The target is ZnuA, the periplasmic binding protein of a zinc ABC transporter from Natrarchaeobaculum sulfurireducens.

Target sequence: MGPLQRTRRTVSAGLATLTSGRFGTSPYELHVVDRQTDDAIANYHGHWHGSLPSIPVGESVTLEPVVETADGTELSLGADERYRVEVAVVDESIADGESHGDHVTVTGASPGETAVAFRLLSEGDLEWETSEAIDIDVLPE

Starting binder sequence: NEEIRRLIARARKIKRQIEQYFEAARRAGRLRGGRGRIFKLYRDLRRVLRKLAKLYEELGLEEEYARLYREF

The two are predicted to dock like this:
């Protein structure tokens, strides 16, 4: 398993067809905000721009997704809202993801490299997800 | 097609501005007030790309647009 191939691995082959309809445009666009800094650090619109922060083992980062429709409407996210976002970690032995509706927490479990994808749920059903995962590194203590 | 060329130039300008945002954040740690600005840059880029997608579709150049889209 090469380190460069981890950066853009697809979480599920079926999801590429949901996001790549006509002309490769994405029906949704997802920004990732680092909650501690309030900086927009990554963007997905069919592929990823930007990067996630490295996480020391035993520590966590809190990420706030911001999801817009193709028309530019920002979705209201939350555990009690119609829409929520969940995080999926490719290798859960390296990092652990917890989803809270309008934010996610990723905790470093073991040193290494893995990746995460984001899923948009509407009333509990999968509405869309990032077909590519974005890399995240877990650093030794 | 002059409109296509103009829209590609505009998309490339917006992409350079997005790249500058991430480059500056990497060097200095962050850009103050950048969240709203970067969201607008991506929204503007999406708007230009949707116009390009429509023009390429009208010309039957769907594969050419798919290749172009990967640049952005």
């Amino acid at each position: 398993m090469g380190p460069l191939q981890r950066t853009r691995r697809t979480v599920s082959a079926g999801l590429a067809t949901l996001t790549s309809g006509r002309f490769g445009t994405s029906p949704y666009e997802l920004h990732v905000v680092d909650r501690q800094t309030d900086d927009a650090i990554a963007n997905y619109h069919g592929h990823w721009h930007g990067s996630l922060p490295s996480i020391p083992v035993g520590e966590s980062v809190t990420l706030e997704p911001v999801v817009e429709t193709a028309d530019g409407t920002e979705l209201s996210l939350g555990a009690d809202e119609r829409y929520r976002v969940e995080v999926a970690v490719v290798d859960e032995s390296i990092a652990d993801g917890e989803s809270h509706g309008d934010h996610v927490t990723v905790t470093g479990a073991s040193p290494g490299e893995t990746a995460v994808a984001f899923r948009l749920l509407s009333e509990g059903d999968l509405e869309w997800e990032t077909s590519e995962a974005i890399d995240i590194d877990v650093l030794p203590e | 097609n002059e409109e296509i060329r103009r829209l590609i130039a505009r998309a490339r300008k917006i992409k350079r501005q997005i790249e500058q945002y991430f480059e500056a954040a990497r060097r200095a740690g962050r850009l103050r007030g950048g969240r709203g600005r970067i969201f607008k840059l991506y929204r503007d880029l999406r708007r230009v790309l949707r116009k390009l997608a429509k023009l390429y579709e009208e010309l039957g150049l769907e594969e050419e647009y798919a290749r172009l889209y990967r640049e952005f």

None of these binders has been made or tested; all structures and binding effects are computed predictions.

## Trial 1

Would the Y42W/R50Q variant be expected to bind less well than the starting design? No, it is predicted to bind better, and it becomes the incumbent.

In the binder's second helix, W42 keeps the tyrosine's contacts with target H31, N43, H45 and H49, minus the hydrogen bond to H49. Q50 trades a salt bridge with target D71 for a hydrogen bond to the A70 backbone. The larger ring may cover the histidines better, but neither edit is tested alone.

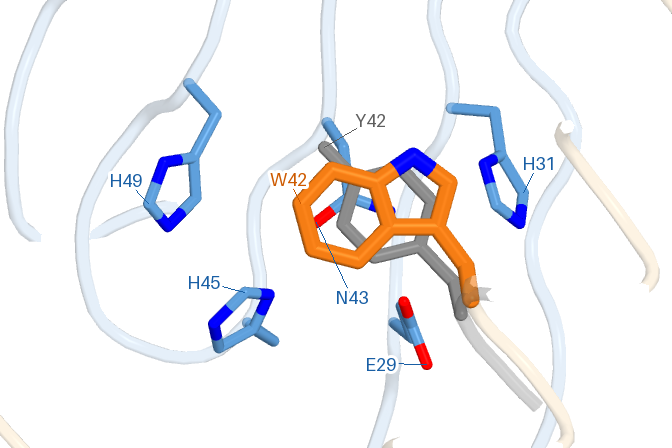
Y42W beside target H31, N43, H45 and H49, with the old side chain gray, the new one orange and target residues blue. These views use one predicted model apiece and draw its polar contacts as dashes; the text follows the consensus of the predictions, so the two can differ.

## Trial 2

Does R30G/A53E make this a weaker binder in the predictions? Not weaker, just about equivalent, so the incumbent stays.

Glycine in the binder's loop gives up R30's hydrogen bond to the target T37 backbone. In the second helix, E53 reaches further than alanine, resting against target F23 and hydrogen bonding to T25. Loss and gain may cancel, or both may matter little.

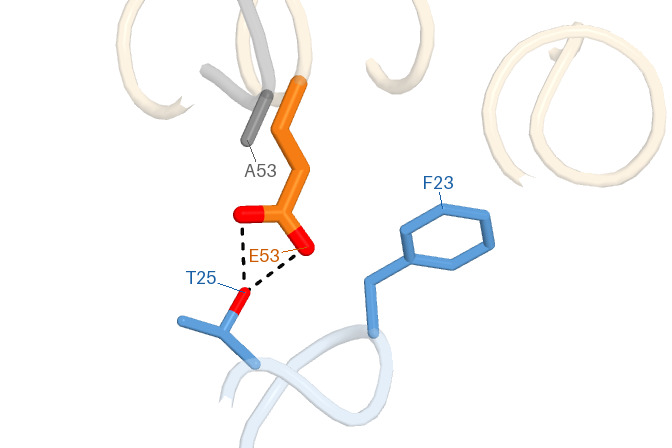
A53E near target F23 and T25.

## Trial 3

What is the predicted consequence of K15R/Y65E for target engagement? Probably much weaker engagement, and the edits are dropped.

R15, in the first helix, gains a hydrogen bond to target H49. In the third helix, however, Y65 lay against target F23 and G24, whereas glutamate only grazes R22 and F23. Binder E57 and E62 also lose F23. A charged side chain is probably a poor substitute for a ring beside this phenylalanine.

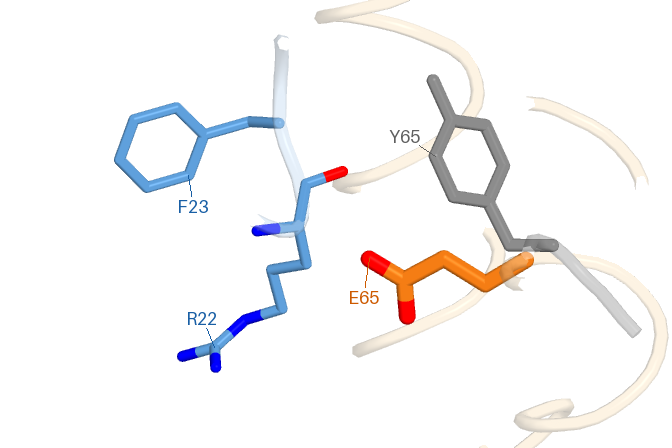
Y65E near target R22 and F23, with the old binder laid onto the new pose.

## Trial 4

Would L31R/Y65Q hurt how this binder sticks in the model? Yes, it is predicted to hurt badly, so the incumbent holds.

Binder L31, in the loop, touched target D39 and I41 and made a backbone hydrogen bond to D39; arginine merely brushes T37 and D39. Q65 finds no lasting partner. The pose shifts, and although binder L49 reaches target F23, E57 and E62 leave it. Removing the charge at position 65 does not seem enough to replace the ring.

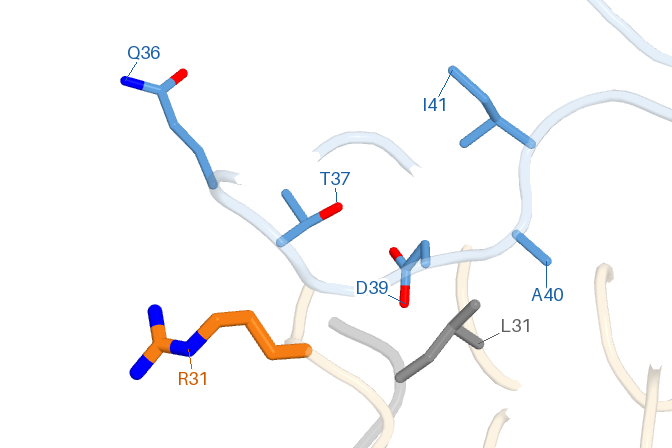
L31R near target T37, D39 and I41.

## Trial 5

Would the L31N/Y65N variant be expected to bind less well than the incumbent? Yes, it is predicted to bind less well, and is set aside.

Binder N31 keeps contact with target D39 but loses I41, while N65 only skims R22. The pose moves again, with binder L49 and Y69 taking over target F23 from E57, E62 and the lost tyrosine. That substitute cover might explain why this setback is milder than the previous two.

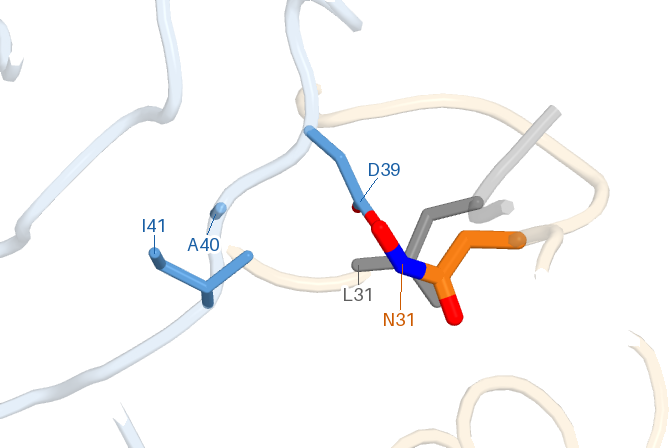
L31N beside target D39, A40 and I41.

## Trial 6

Might E19D/Q50R weaken the modelled binding? No, it is predicted to be roughly equivalent, and the incumbent remains.

Neither acid at binder position 19, in the first helix, holds on to the target. The restored R50 keeps the hydrogen bond to the target A70 backbone, leans on A70 and regains the D71 salt bridge. That charge pair appears to add little, perhaps because water competes for it.

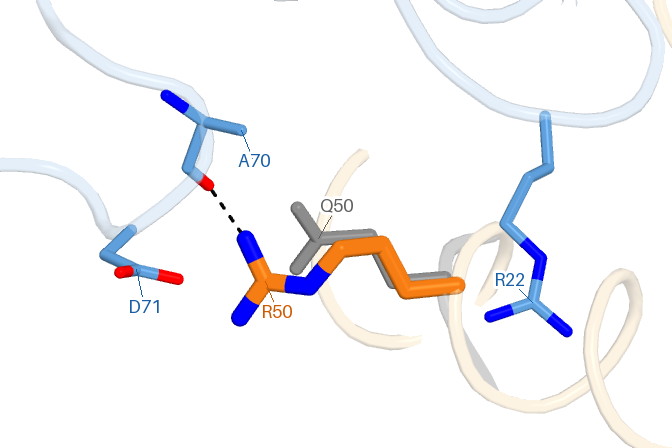
Q50R near target A70 and D71.

## Trial 7

What should L31S/W42Y do to target engagement? Probably little, by the prediction, so neither edit is kept.

Binder S31 retains the backbone hydrogen bond to target D39 but loses I41. Y42 occupies the same histidine-rich patch as tryptophan and recovers its hydrogen bond to target H49. Either large aromatic seems to serve. This tolerance of serine at position 31 also points toward Y65 as the costly loss in trials 4 and 5.

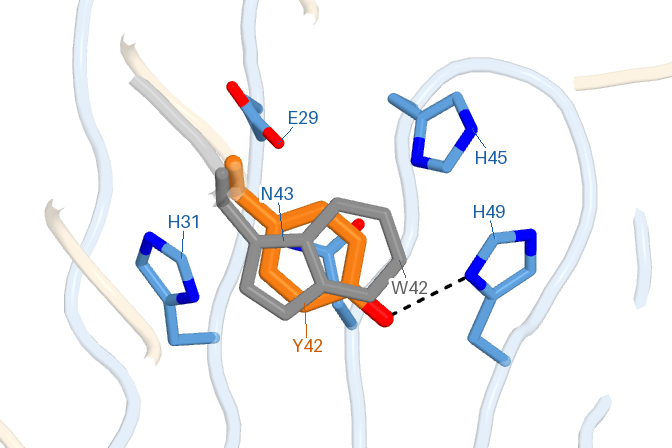
W42Y among target H31, N43, H45 and H49.

## Trial 8

Would Y69H/F72K hurt the binder's predicted hold? Yes, it is expected to hurt severely, and the incumbent stands.

Binder Y69, in the third helix, lay against target G24, T25, H45 and H47 and hydrogen bonded to the H45 backbone. The terminal F72 used its own backbone to bond to target H45 and H49. The variant cannot be placed reliably, so its contacts are unknown and this trial cannot apportion blame.

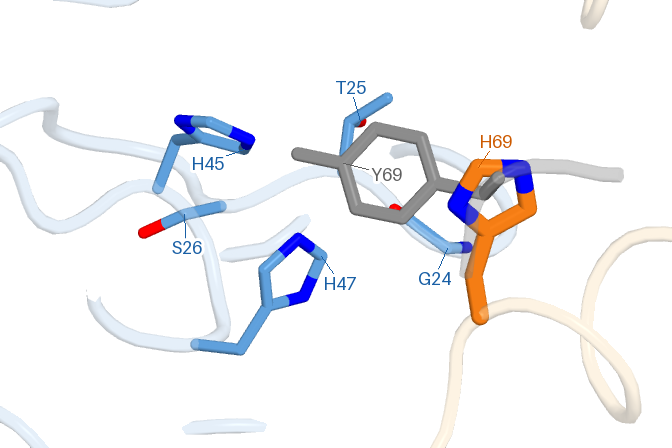
Y69H near target G24, T25, H45 and H47, with the variant laid onto the earlier design's pose.

## Trial 9

Would the R46A/R70F variant be expected to bind less well than the incumbent? Yes, far less well in the model, so it is discarded.

From the second helix, R46 formed salt bridges with target E29 and E68 and a hydrogen bond to the A70 backbone. Alanine, short and uncharged, scarcely reaches E29. Binder R70 had only brushed target H47, and F70 makes no lasting contact. Losing the arginine between the glutamates is the likelier cause.

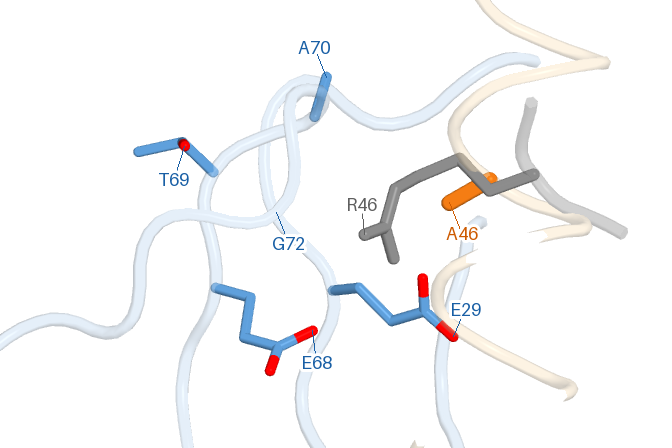
R46A near target E29, E68 and A70.

## Trial 10

Does K15M/L31D make for a weaker binder in the predictions? Not weaker, just comparable, which leaves the incumbent in place.

Binder M15 settles against target H49, which lysine hardly reached. D31 loses leucine's contacts with target D39 and I41, possibly because the aspartates repel. The loop contact looks dispensable, unless the methionine makes up for it.

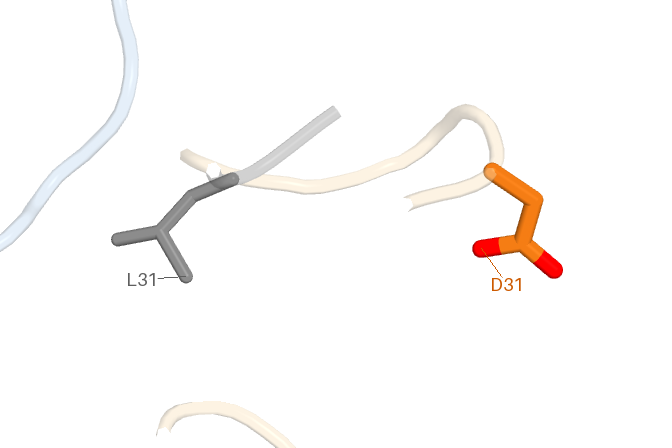
L31D, with the old binder laid onto the new pose and no target residue close enough to be drawn.

## Trial 11

What consequence is predicted for engagement with F22Y/E57N? Probably no real change, and the edits are not carried forward.

In the first helix, binder F22 rested on target I41; tyrosine instead meets H49 and G50. In the second helix, N57 loses the glutamate's contact with target F23. Keeping a ring at position 22 may suffice, and E57 appears less important than Y65.

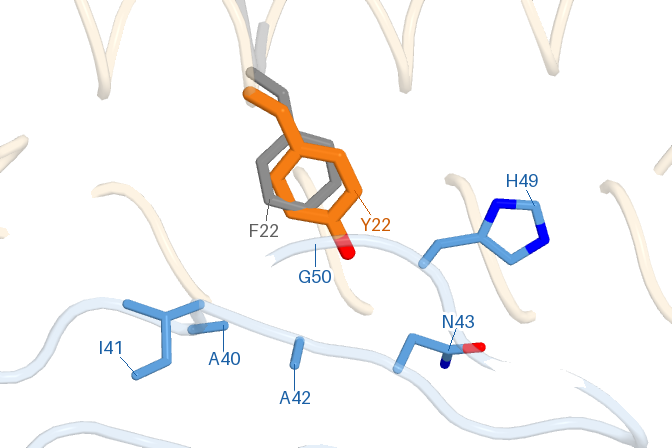
F22Y near target I41, H49 and G50.

## Trial 12

Would L31F/Y69H hurt how the binder sticks in the model? No, it is predicted to help, and this variant becomes the incumbent.

Binder F31 lies against target D39 and I41, without leucine's backbone hydrogen bond. H69 only grazes target G24, H45 and H47, where tyrosine made firm contact. The phenyl ring may cover I41 better, but the contacts do not explain the gain. Since Y69H is tolerated here, F72K becomes the main suspect in trial 8.

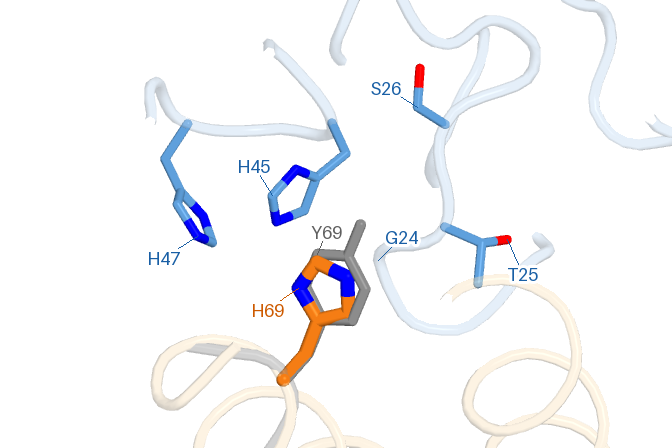
Y69H near target G24, T25, H45 and H47.

## Trial 13

Would the F22M/Y65E variant be expected to bind less well than the new incumbent? Yes, it is predicted to bind much less well, and is dropped.

Binder F22 now spans target I41, H49 and G50, of which methionine keeps only I41. E65 abandons target F23, as do binder E57 and E62, and binder F31 slips off I41. This echoes trial 3, so Y65E could account for the loss, leaving methionine's effect uncertain.

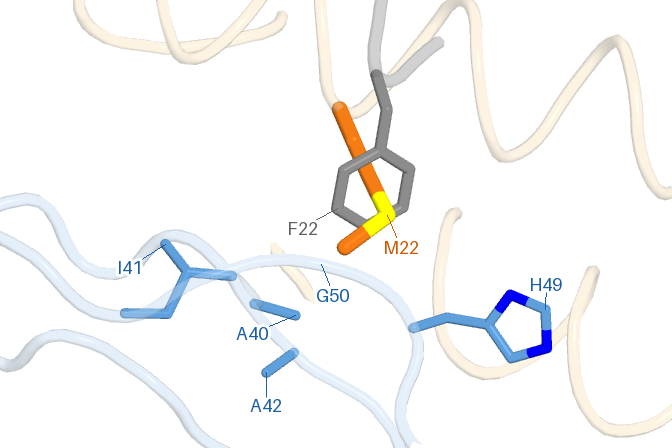
F22M near target I41, H49 and G50.

## Trial 14

Might F31G/W42H weaken the modelled binding? Yes, the prediction is a far weaker binder, so the incumbent stays.

Binder G31 offers just a backbone hydrogen bond to target D39. H42 keeps target H31 and hydrogen bonds to N43, but no longer reaches H45 or H49. Histidine is probably too small to span the patch, although the lost ring and added flexibility at position 31 may contribute.

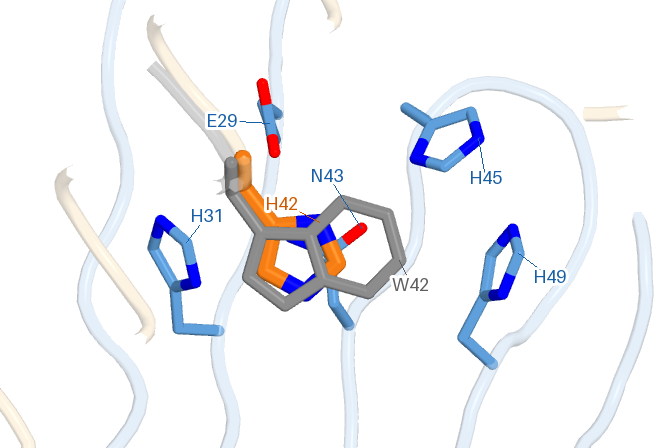
W42H among target H31, N43, H45 and H49.

## Trial 15

What should W42T/R46N do to target engagement? Probably weaken it greatly, by the prediction, and neither edit is kept.

Binder T42 touches target E29 and H31, losing N43, H45 and H49. N46 touches E29 and hydrogen bonds to the target A70 backbone but cannot form arginine's salt bridges. New contacts from binder I18 and F22 apparently fail to offset the shrinking of these neighboring side chains.

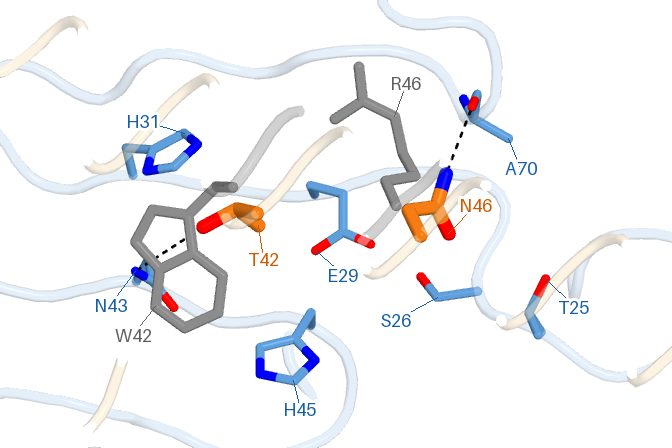
W42T and R46N near target E29, H31, N43, H45 and A70.

## Trial 16

Would F22S/R46K hurt the binder's predicted hold? Yes, it is expected to hurt considerably, leaving the incumbent unchanged.

Binder S22 loses the ring's contacts with target I41, H49 and G50, binder F31 leaves I41, and the pose shifts. K46 preserves the salt bridges to target E29 and E68 and bonds to the T69 backbone. That implicates the missing ring, without showing that lysine equals arginine.

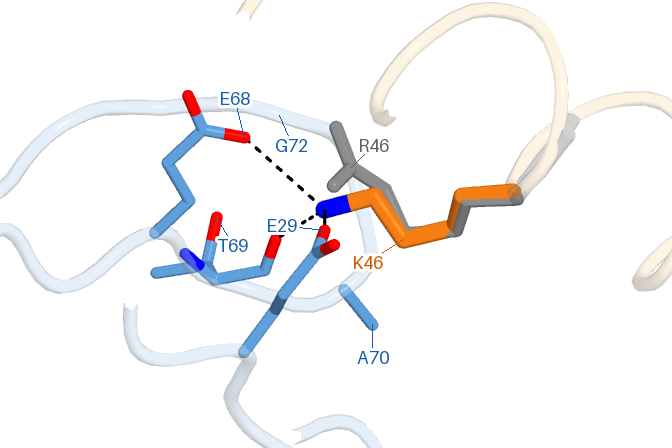
R46K near target E29, E68 and T69.

## Trial 17

Would the R35M/L61Q variant be expected to bind less well than the incumbent? Yes, far less well in the model, so it is set aside.

R35, in the second helix, lay across target V33 and formed salt bridges with D38 and E64. Methionine touches V33, D38 and A40 but brings no charge. In a binder loop, Q61 loses leucine's faint contact with target F23. The unpaired acids are the more plausible cause.

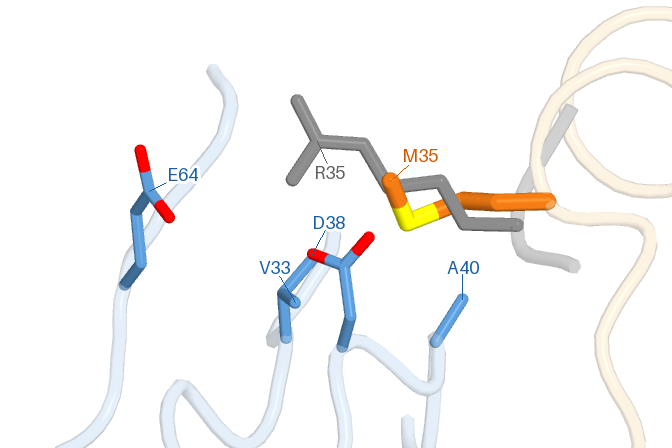
R35M near target V33, D38, A40 and E64.

## Trial 18

Does R46S/R70D make this a weaker binder in the predictions? Yes, a much weaker one, and the incumbent holds.

Binder S46 hydrogen bonds to target E29 in place of the salt bridges with E29 and E68. D70, like the arginine before it, just brushes target H47. As with alanine and asparagine, a short neutral residue at position 46 seems inadequate, though the extra acid could also disfavor this acidic target.

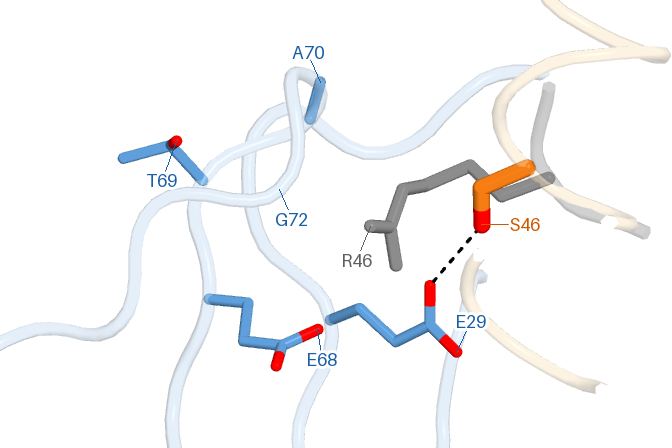
R46S near target E29 and E68.

## Trial 19

What is the predicted consequence of I18V/R35F for engagement? Probably far weaker engagement, so the edits are dropped.

Binder I18, in the first helix, had only grazed target H49, while R35 paired with target D38 and E64. No trustworthy pose emerges, so the new contacts are unknown. Phenylalanine cannot supply the charge, which fits trial 17, but valine might also loosen the binder's own fold.

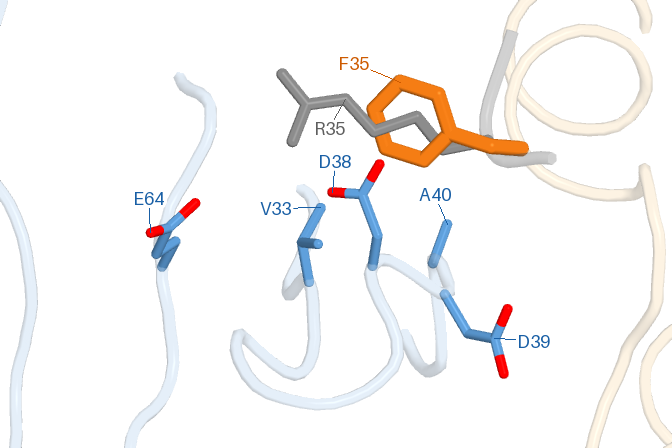
R35F near target V33, D38 and E64.

## What the target wants

The best design comes from trial 12. It carries L31F/Y42W/R50Q/Y69H, has a confidently modelled interface and is predicted to bind better than the starting design.

Final binder sequence: NEEIRRLIARARKIKRQIEQYFEAARRAGRFRGGRGRIFKLWRDLRRVLQKLAKLYEELGLEEEYARLHREF

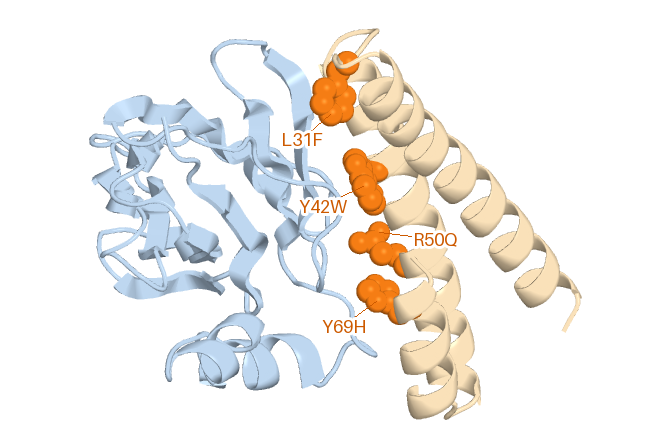
The final complex, with the target pale blue, the binder pale orange and side chains that differ from the start as orange spheres.

Because every trial pairs edits, the role of any one position is an inference. The predictions favor arginine at binder position 35, facing target D38 and E64, and at 46, facing target E29 and E68. They also favor large aromatics: tryptophan or tyrosine at binder 42 for target H31, N43, H45 and H49; phenylalanine or tyrosine at 22 near target I41, H49 and G50; and tyrosine at 65 against target F23.

Binder F39, over target H31, V33, A40 and V66, and R43, paired with target E68, also carry the modelled interface but are never varied. Binder positions 31, 50, 57 and 69 appear more forgiving, with phenylalanine at 31 and histidine at 69 favored as a pair.

The predictions argue against neutral residues at binder 35 or 46, smaller side chains at 22 or 42, acids or amides at 65 and, tentatively, lysine in place of F72.